# A helical minibinder against a tail assembly chaperone

The binder covered a largely helical surface of its target, a tail assembly chaperone. This surface was rich in methionine and other hydrophobic residues, with charged side chains scattered around them. The binder, 82 residues long, lay against it with two helices joined by a short loop.

Target sequence: MSQTTITINGNQYDLKVTFKFLSAFGIVKNDFENNIETMGNIVMGIVGGDPYALVKALSAMSGKDEETVQSDIENADDLDQVFESVENLLVTSPLTKTTVSKIIKPIKDMFDNMDKKMEEAMADKSLPASSNTPA

Starting binder sequence: DERREKRLRRLASFRRFARTLSDLVLSLLIDRLEARGGITPREFERLIGVLGDLSKDFRRELNEALAELVDEYDKREERRDD

Predicted starting complex, target first:
């Protein structure tokens, strides 16, 4: 079972994906459609950098209440590695990896492609009329 | 039969979900574009078209992933129950 330990605002978080995590999000046996959609919303929030999604995930993974997690996040210097740690747990944990590994790729591709496409579109504006591969 | 109809209902539900997510994605991408600044109205309109295309590609890819997930889930349930 995948788990990790991180530090947020000087406080240690032992993160793991358990059945308690699943229950916190309303993921229950025999509700396949709800479970996939709920997992999709979690992954979208985490990959998209939504701090409220991060609070819920950290609370469910650590057992700490949401108010405590909110305070630690508000006072943290950088959340990028925290988001990445949560994402990695969802991708690698036995209880979530089958669903997450399928749906996370289009989500990550979309955000990556947005930056690439916007850079390409803006580059046409700022380059000379000649080729966009100048020396 | 009933199994085929259940699969079709699942896929229909997931197509609605993928549409909802792609609409959310497009909204988030437009917000990021607006926050950037320094963009003429003509450039903004062109970039909105680019974001629309990204949203359509995302929706297609997500629908494909969800369909594969339905197929894999059905196969696992058959082996586990049999």
């Amino acid at each position: 079972m995948s788990q990790t330990t991180i530090t947020i605002n000087g406080n240690q978080y032992d993160l793991k994906v358990t059945f308690k995590f699943l229950s916190a999000f309303g993921i229950v046996k025999n509700d396949f459609e709800n479970n996939i959609e709920t997992m999709g919303n979690i992954v979208m929030g985490i990959v998209g950098g939504d701090p409220y999604a991060l609070v819920k995930a950290l609370s469910a993974m650590s057992g700490k209440d949401e108010e405590t997690v909110q305070s630690d996040i508000e006072n943290a210097d950088d959340l990028d590695q925290v988001f990445e740690s949560v994402e990695n747990l969802l991708v690698t944990s036995p209880l979530t990896k089958t669903t997450v590994s399928k749906i996370i790729k289009p989500i990550k591709d979309m955000f990556d492609n947005m930056d690439k496409k916007m850079e390409e579109a803006m580059a046409d504006k700022s380059l000379p009329a000649s080729s966009n591969t100048p020396a | 039969d009933e199994r085929r109809e259940k699969r079709l209902r699942r896929l229909a539900s997931f197509r609605r979900f993928a549409r909802t997510l792609s609409d959310l994605v497009l909204s988030l991408l437009i917000d990021r574009l607006e926050a950037r600044g320094g963009i003429t109205p003509r450039e903004f309109e062109r970039l909105i078209g680019v974001l629309g295309d990204l949203s359509k590609d995302f929706r297609r890819e997500l629908n494909e992933a969800l369909a594969e997930l339905v197929d894999e889930y059905d196969k696992r349930e058959e082996r586990r129950d049999d």

Every complex described here was modeled, and every binding outcome was a prediction from those models rather than a measurement. All mutations were in the binder. Each mutant was built from, and compared with, the working design, meaning the best design up to that point.

## 1. F14P

Phe14, in the binder's first helix, lay against the target's Phe32, Glu33, Ile36 and Glu37. Replacing it with proline gave a large predicted loss, and the starting design was retained.

Pro14 held no lasting contact, and the binder's nearby Arg10 lost its hold on the target's Phe32 and Glu33. Proline offers little of an aromatic ring's surface and lacks the backbone NH needed for a helical hydrogen bond, so both packing and helix shape probably suffered.

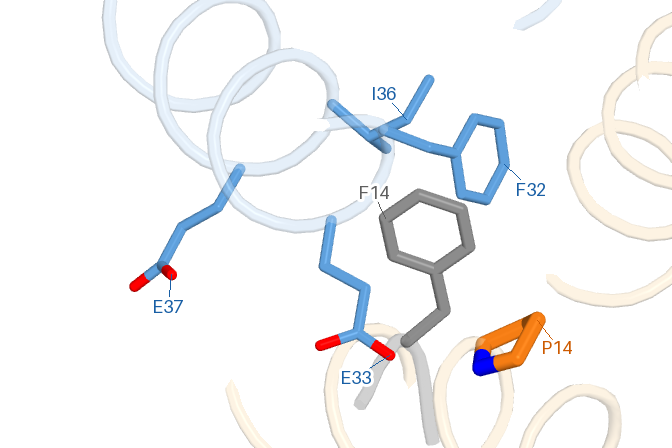
F14P beside the target's Phe32, Glu33, Ile36 and Glu37, with the old side chain in gray, the new one in orange and target residues in blue. These views use one predicted model apiece and draw its polar contacts as dashes; some don't hold up in repeat predictions, and the text doesn't count them.

## 2. L62M

In the binder's second helix, Leu62 touched the target's Ile103. With methionine there, predicted binding was essentially unchanged, and the mutation was not kept.

Met62 reached the target's Pro106 and Ile107 as well as Ile103. One flexible hydrophobic side chain seemed to serve about as well as the other, despite the wider reach.

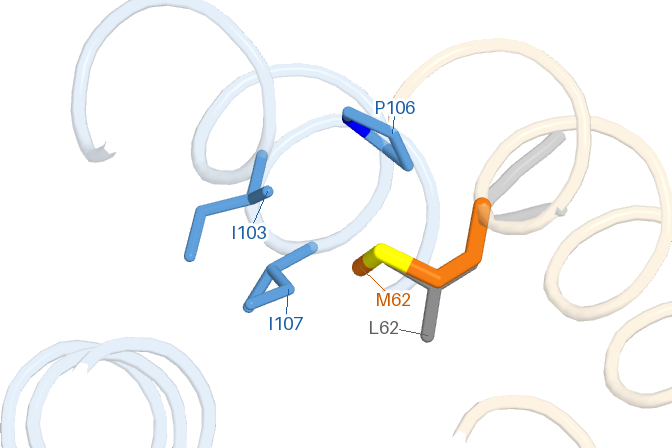
L62M with the target's Ile103, Pro106 and Ile107.

## 3. L51F

Leu51, also in the binder's second helix, rested on the target's Met118. Phenylalanine produced a predicted gain, and this mutant became the working design.

Phe51 met the target's Met110 and Met114 instead, while the binder's Leu28 picked up the target's Phe111. Methionine side chains mold well around aromatic rings, so the larger residue may have filled this region better, at least with the neighbors it had at this stage.

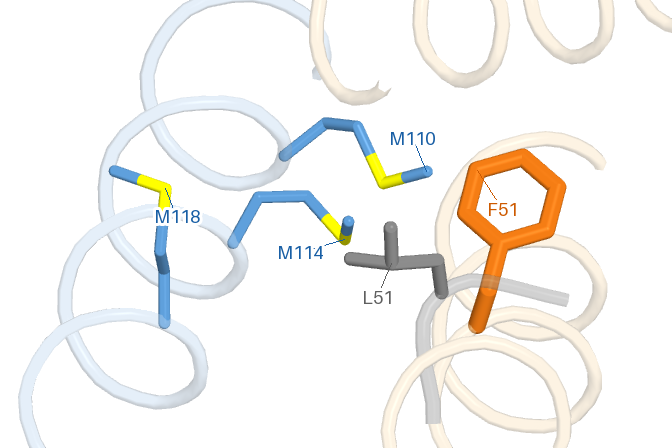
L51F among the target's Met110, Met114 and Met118.

## 4. R10K + L69W + Y73F

The binder's Arg10 touched the target's Phe32 and formed a salt bridge with Glu33. On the second helix, Leu69 sat among the target's Ile36, Thr98, Thr99 and Lys102, and Tyr73 met Phe32. Predicted binding was sharply reduced, so the working design stood.

The mutant could not be placed reliably on the target, leaving no new contacts to interpret. Tryptophan may have been too bulky for the space around position 69, but the three mutations were not separated here.

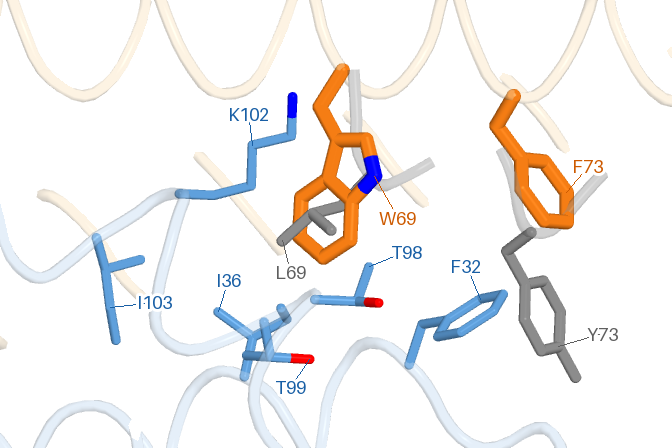
L69W and Y73F with the target's Phe32, Ile36, Thr98, Thr99, Lys102 and Ile103.

## 5. V25I + G37R + Y73H

Val25, in the binder's first helix, contacted the target's Met44 and Met110. Gly37 in the binder's loop had no regular partner, and Tyr73 lay against the target's Phe32. Together the mutations improved predicted binding, and all three were carried forward.

Ile25 extended to the target's Phe111, and the neighboring Leu26 gained the target's Met110 and Met114, although the binder's Phe17 and Leu54 gave up some contact. His73 stayed on Phe32, and Arg37 did not engage the target. Fuller hydrophobic packing around position 25 was a plausible cause, though no mutation was tested alone.

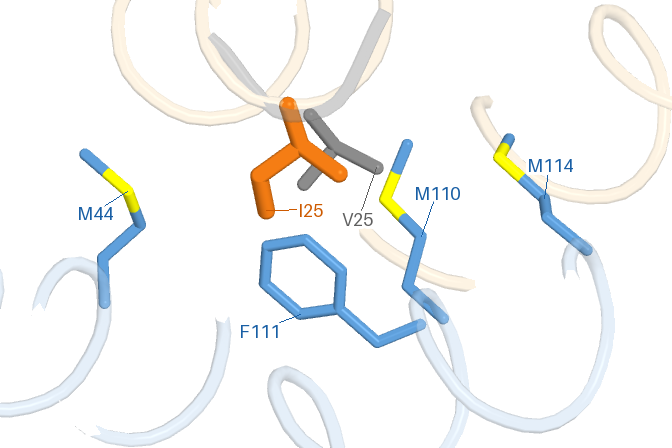
V25I with the target's Met44, Met110, Phe111 and Met114.

## 6. L62P

This mutant put proline in place of the binder's Leu62, which touched the target's Ile103. The result was a large predicted loss, and the mutant was dropped.

Modeling gave no dependable binding arrangement. Since methionine had been tolerated here, the likely problem was proline's distortion of the second helix, together with its short reach.

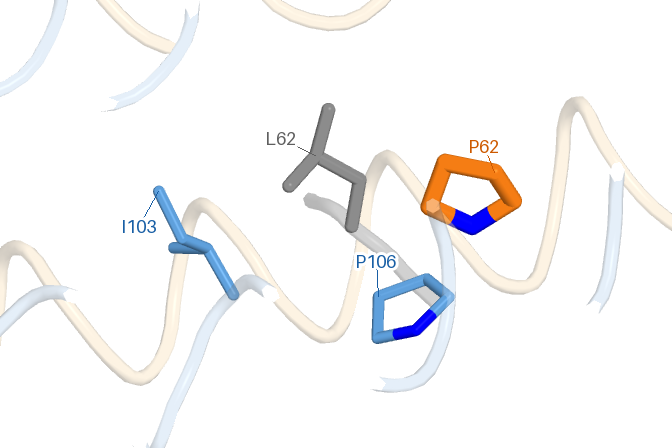
L62P, overlaid on the earlier design's pose, with the target's Ile103 and Pro106.

## 7. R10D + L62V

The binder's Arg10 lay against the target's Phe32 and paired with Glu33, while Leu62 met Ile103. Predicted binding fell steeply, and neither mutation was kept.

How the mutant would sit on the target was left uncertain. Aspartate would bring a negative charge near the target's Glu33, and valine is shorter than leucine and less comfortable in a helix. Either or both could have been responsible.

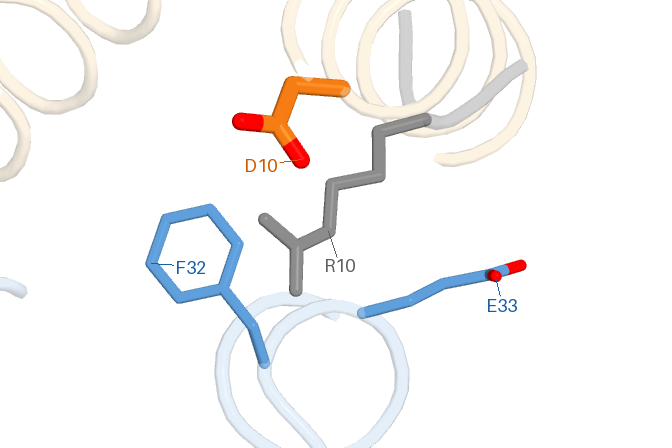
R10D beside the target's Phe32 and Glu33.

## 8. R32M + L66I + L69M

The binder's Arg32 formed a salt bridge with the target's Asp115 and a hydrogen bond to the backbone of Gly48. Leu66 only grazed the target's Ile36 and Ile103, whereas Leu69 contacted Ile36, Thr99 and Lys102. A large predicted loss followed, leaving the working design as it was.

No trustworthy complex emerged. Methionine at position 32 could not reproduce arginine's polar interactions, and the two leucine replacements may have disturbed the fit of the second helix. Their separate effects remained unknown.

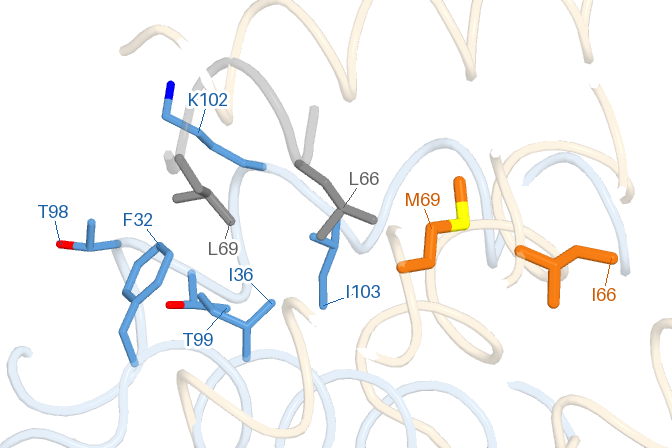
L69M and L66I, overlaid on the earlier design's pose, with the target's Phe32, Ile36, Thr98, Thr99, Lys102 and Ile103.

## 9. V50T + F58H

On the binder's second helix, Val50 touched the target's Lys117, and Phe58 covered Pro106, Ile107 and Met110. This pair greatly reduced predicted binding and was discarded.

The model did not settle on a convincing placement. Both mutations put polar atoms where there had been only hydrocarbon. Histidine looked the more costly, given the nonpolar surface it would face, but this was not tested separately.

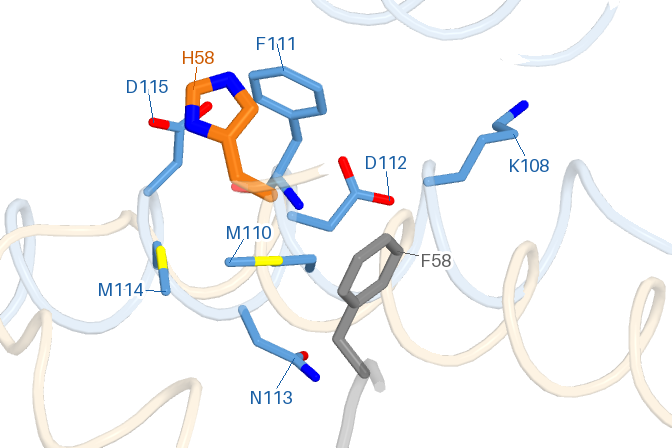
F58H, overlaid on the earlier design's pose, with target residues including Met110, Phe111, Asn113 and Met114.

## 10. R10K

Here lysine alone replaced the binder's Arg10, the neighbor of the target's Phe32 and salt-bridge partner of Glu33. There was no appreciable change in predicted binding, and arginine stayed.

Lys10 still touched both residues but lost the salt bridge, while a new one appeared between the binder's Arg36 and the target's Glu119. A long, positive side chain apparently sufficed. This also suggested that the loss in mutant 4 involved L69W, Y73F or both.

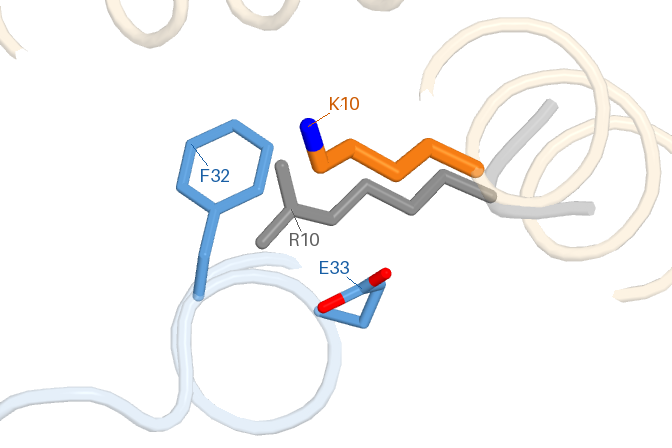
R10K beside the target's Phe32 and Glu33.

## 11. F14E + F58L

The binder's Phe14 contacted the target's Phe32, Glu33, Ile36 and Glu37, and its Phe58 contacted Pro106, Ile107 and Met110. Exchanging both rings caused a large predicted loss, and the mutant was set aside.

Its position on the target could not be established. Glutamate at position 14 would probably be repelled by the target's Glu33 and Glu37, and leucine at 58 would cover less surface. The paired change could not show whether leucine alone was tolerable.

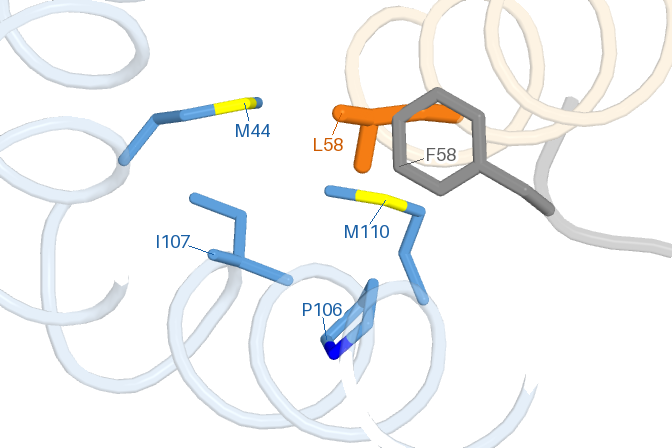
F58L with the target's Met44, Pro106, Ile107 and Met110.

## 12. I25M + F51L

The binder's Ile25 touched the target's Met44, Met110 and Phe111, and Phe51 now lay on Met114 and Met118. Predicted binding stayed about level, so the working design kept both residues.

Met25 added the target's Ile107, while Leu51 retained only Met114. Elsewhere in the binder, Leu29, Arg32 and Leu47 gained packing, Leu26 lost it, and Arg32 gave up its salt bridge. This repacking may have offset the removal of the ring, suggesting that the value of Phe51 depended on its surroundings.

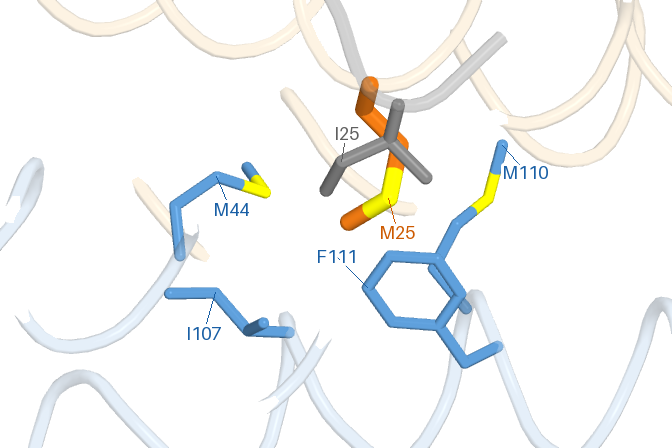
I25M with the target's Met44, Ile107, Met110 and Phe111.

## 13. F14A + I39M

The binder's Phe14 sat against the target's Phe32, Glu33, Ile36 and Glu37, and Ile39 in its loop touched Met122. Predicted binding was reduced, and the mutations were not adopted.

Ala14 made no persistent contact, and Met39 only brushed the target's Met122 and Lys125. The binder's Arg10 and Leu26 also lost packing. Alanine suits a helix, so the missing ring was a likelier cause than backbone strain, though I39M may have contributed.

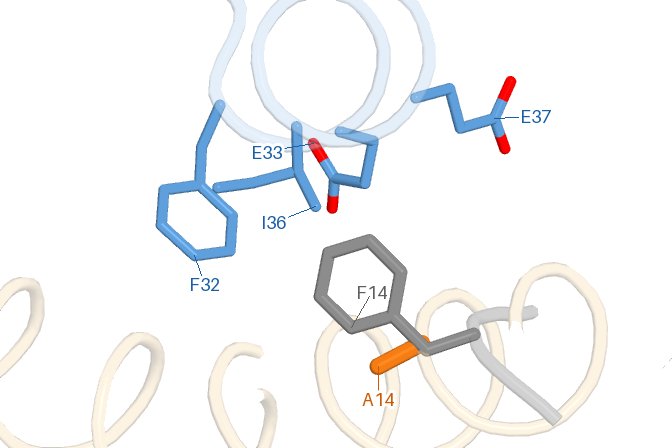
F14A beside the target's Phe32, Glu33, Ile36 and Glu37.

## 14. L28T + E43Q

Leu28, in the binder's first helix, contacted the target's Phe111, and Glu43, in the second, lay against Lys125. The outcome was neither a clear predicted gain nor a loss, and the working design was retained.

Thr28 hardly reached Phe111, and Gln43 formed a hydrogen bond to the backbone of the target's Ala121. The binder's Leu47 gained the target's Met118, while its Gly38 lost a backbone hydrogen bond to Lys125. These contacts appeared to be exchangeable at little cost.

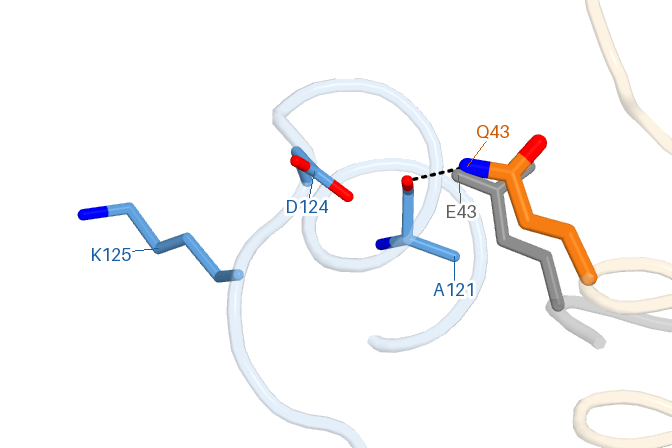
E43Q with the target's Ala121, Asp124 and Lys125.

## 15. E68V

The binder's Glu68 formed a salt bridge with the target's Lys102. Valine left predicted binding virtually unchanged and was not carried forward.

Val68 rested against the same lysine. Exposed salt bridges often contribute little, and contact with lysine's hydrocarbon stem may have made up any difference.

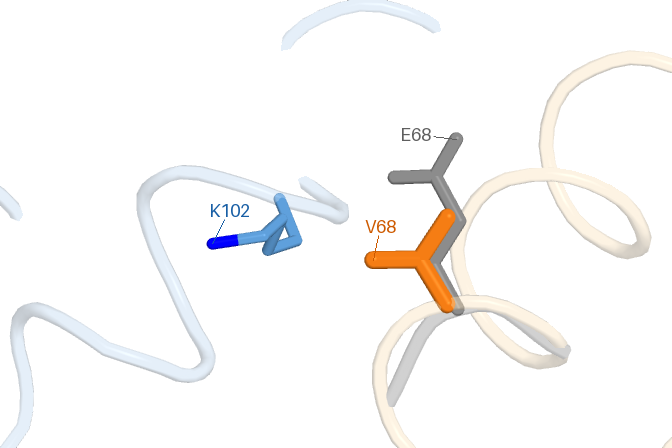
E68V beside the target's Lys102.

## 16. F51W

Tryptophan replaced the binder's Phe51, which touched the target's Met114 and Met118. Predicted binding was much the same, and phenylalanine remained.

Trp51 contacted the target's Met110 and Met114. The binder's Leu21 and Leu28 found new partners, while Leu26 and Gly38 lost theirs. The flexible methionines seemed to accommodate a larger ring without rewarding it.

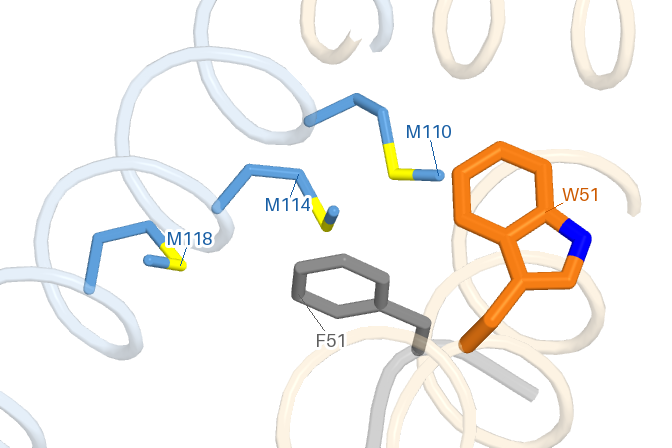
F51W among the target's Met110, Met114 and Met118.

## 17. L24Q + L29Y

In the binder's first helix, Leu24 touched the target's Met44 and Leu29 touched Met114. The pair gave a predicted gain and entered the working design.

Gln24 stayed on Met44. Tyr29 spread across the target's Phe111, Met114, Asp115 and Met118 and formed a hydrogen bond to Asp115. The binder's Phe17 regained the target's Asn41, while Leu26 and Leu28 lost contacts. Tyrosine plausibly suited this boundary, with a ring for the hydrophobic residues and a hydroxyl for the aspartate, but its effect was not isolated from L24Q.

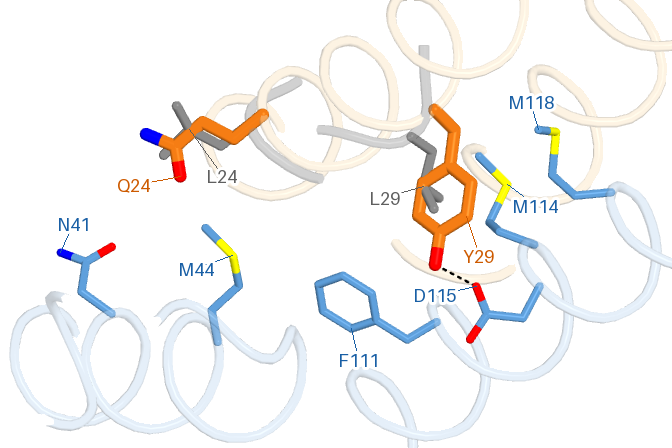
L29Y and L24Q with the target's Asn41, Met44, Phe111, Met114, Asp115 and Met118.

## 18. R46A + S55A

On the binder's second helix, Arg46 had no stable contact with the target, and Ser55 just skimmed the target's Met110. Alanine at both positions made no real difference to predicted binding, and neither was kept.

Ala46 remained unengaged and Ala55 was still marginal to Met110, consistent with both positions contributing little.

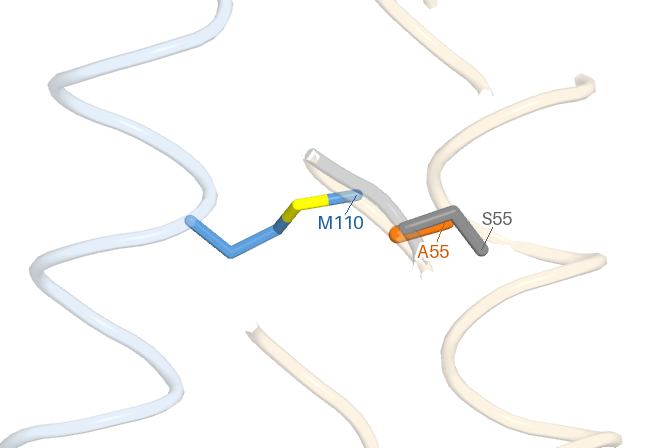
S55A beside the target's Met110.

## The final design

Mutant 17 was the best overall, carrying L24Q + V25I + L29Y + G37R + L51F + Y73H. Its predicted binding was greatly improved over the starting design, and its interface was modeled with confidence.

Final binder sequence: DERREKRLRRLASFRRFARTLSDQILSLYIDRLEARRGITPREFERLIGVFGDLSKDFRRELNEALAELVDEHDKREERRDD

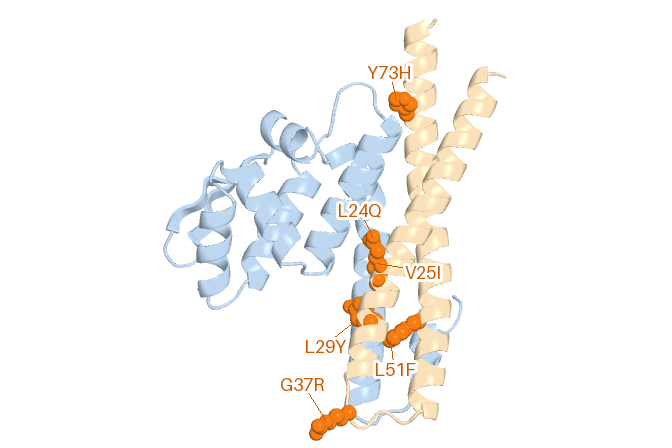
The final complex, with the target in pale blue, the binder in pale orange and side chains that differ from the start as orange spheres.

## What this target wants from a binder

The predictions favored generous hydrophobic coverage of the target's Met44, Met110, Phe111, Met114 and Met118. That meant isoleucine or methionine at binder position 25 and an aromatic ring at 51, although leucine served there alongside the binder's Met25. They also favored the pair that placed Tyr29 within hydrogen-bonding reach of the target's Asp115.

Along the rest of the interface, they favored keeping the binder's Phe14 against the target's Phe32 and Ile36, Phe58 over Pro106, Ile107 and Met110, and leucine or methionine at 62 against Ile103. Leu69 and Arg32 also looked worth preserving, though the evidence for them, as for Phe58, came only from combined mutations. Binder position 10 accepted arginine or lysine beside the target's Glu33, while positions 28, 43, 46, 55 and 68 tolerated the changes tried.

The clearest thing to avoid was proline within either helix. Combined mutants also argued, less directly, against acidic residues facing the target's Glu33 and Glu37, smaller or more polar replacements for the binder's Phe14 and Phe58, and added bulk at position 69. Extra contacts alone did not guarantee a predicted gain.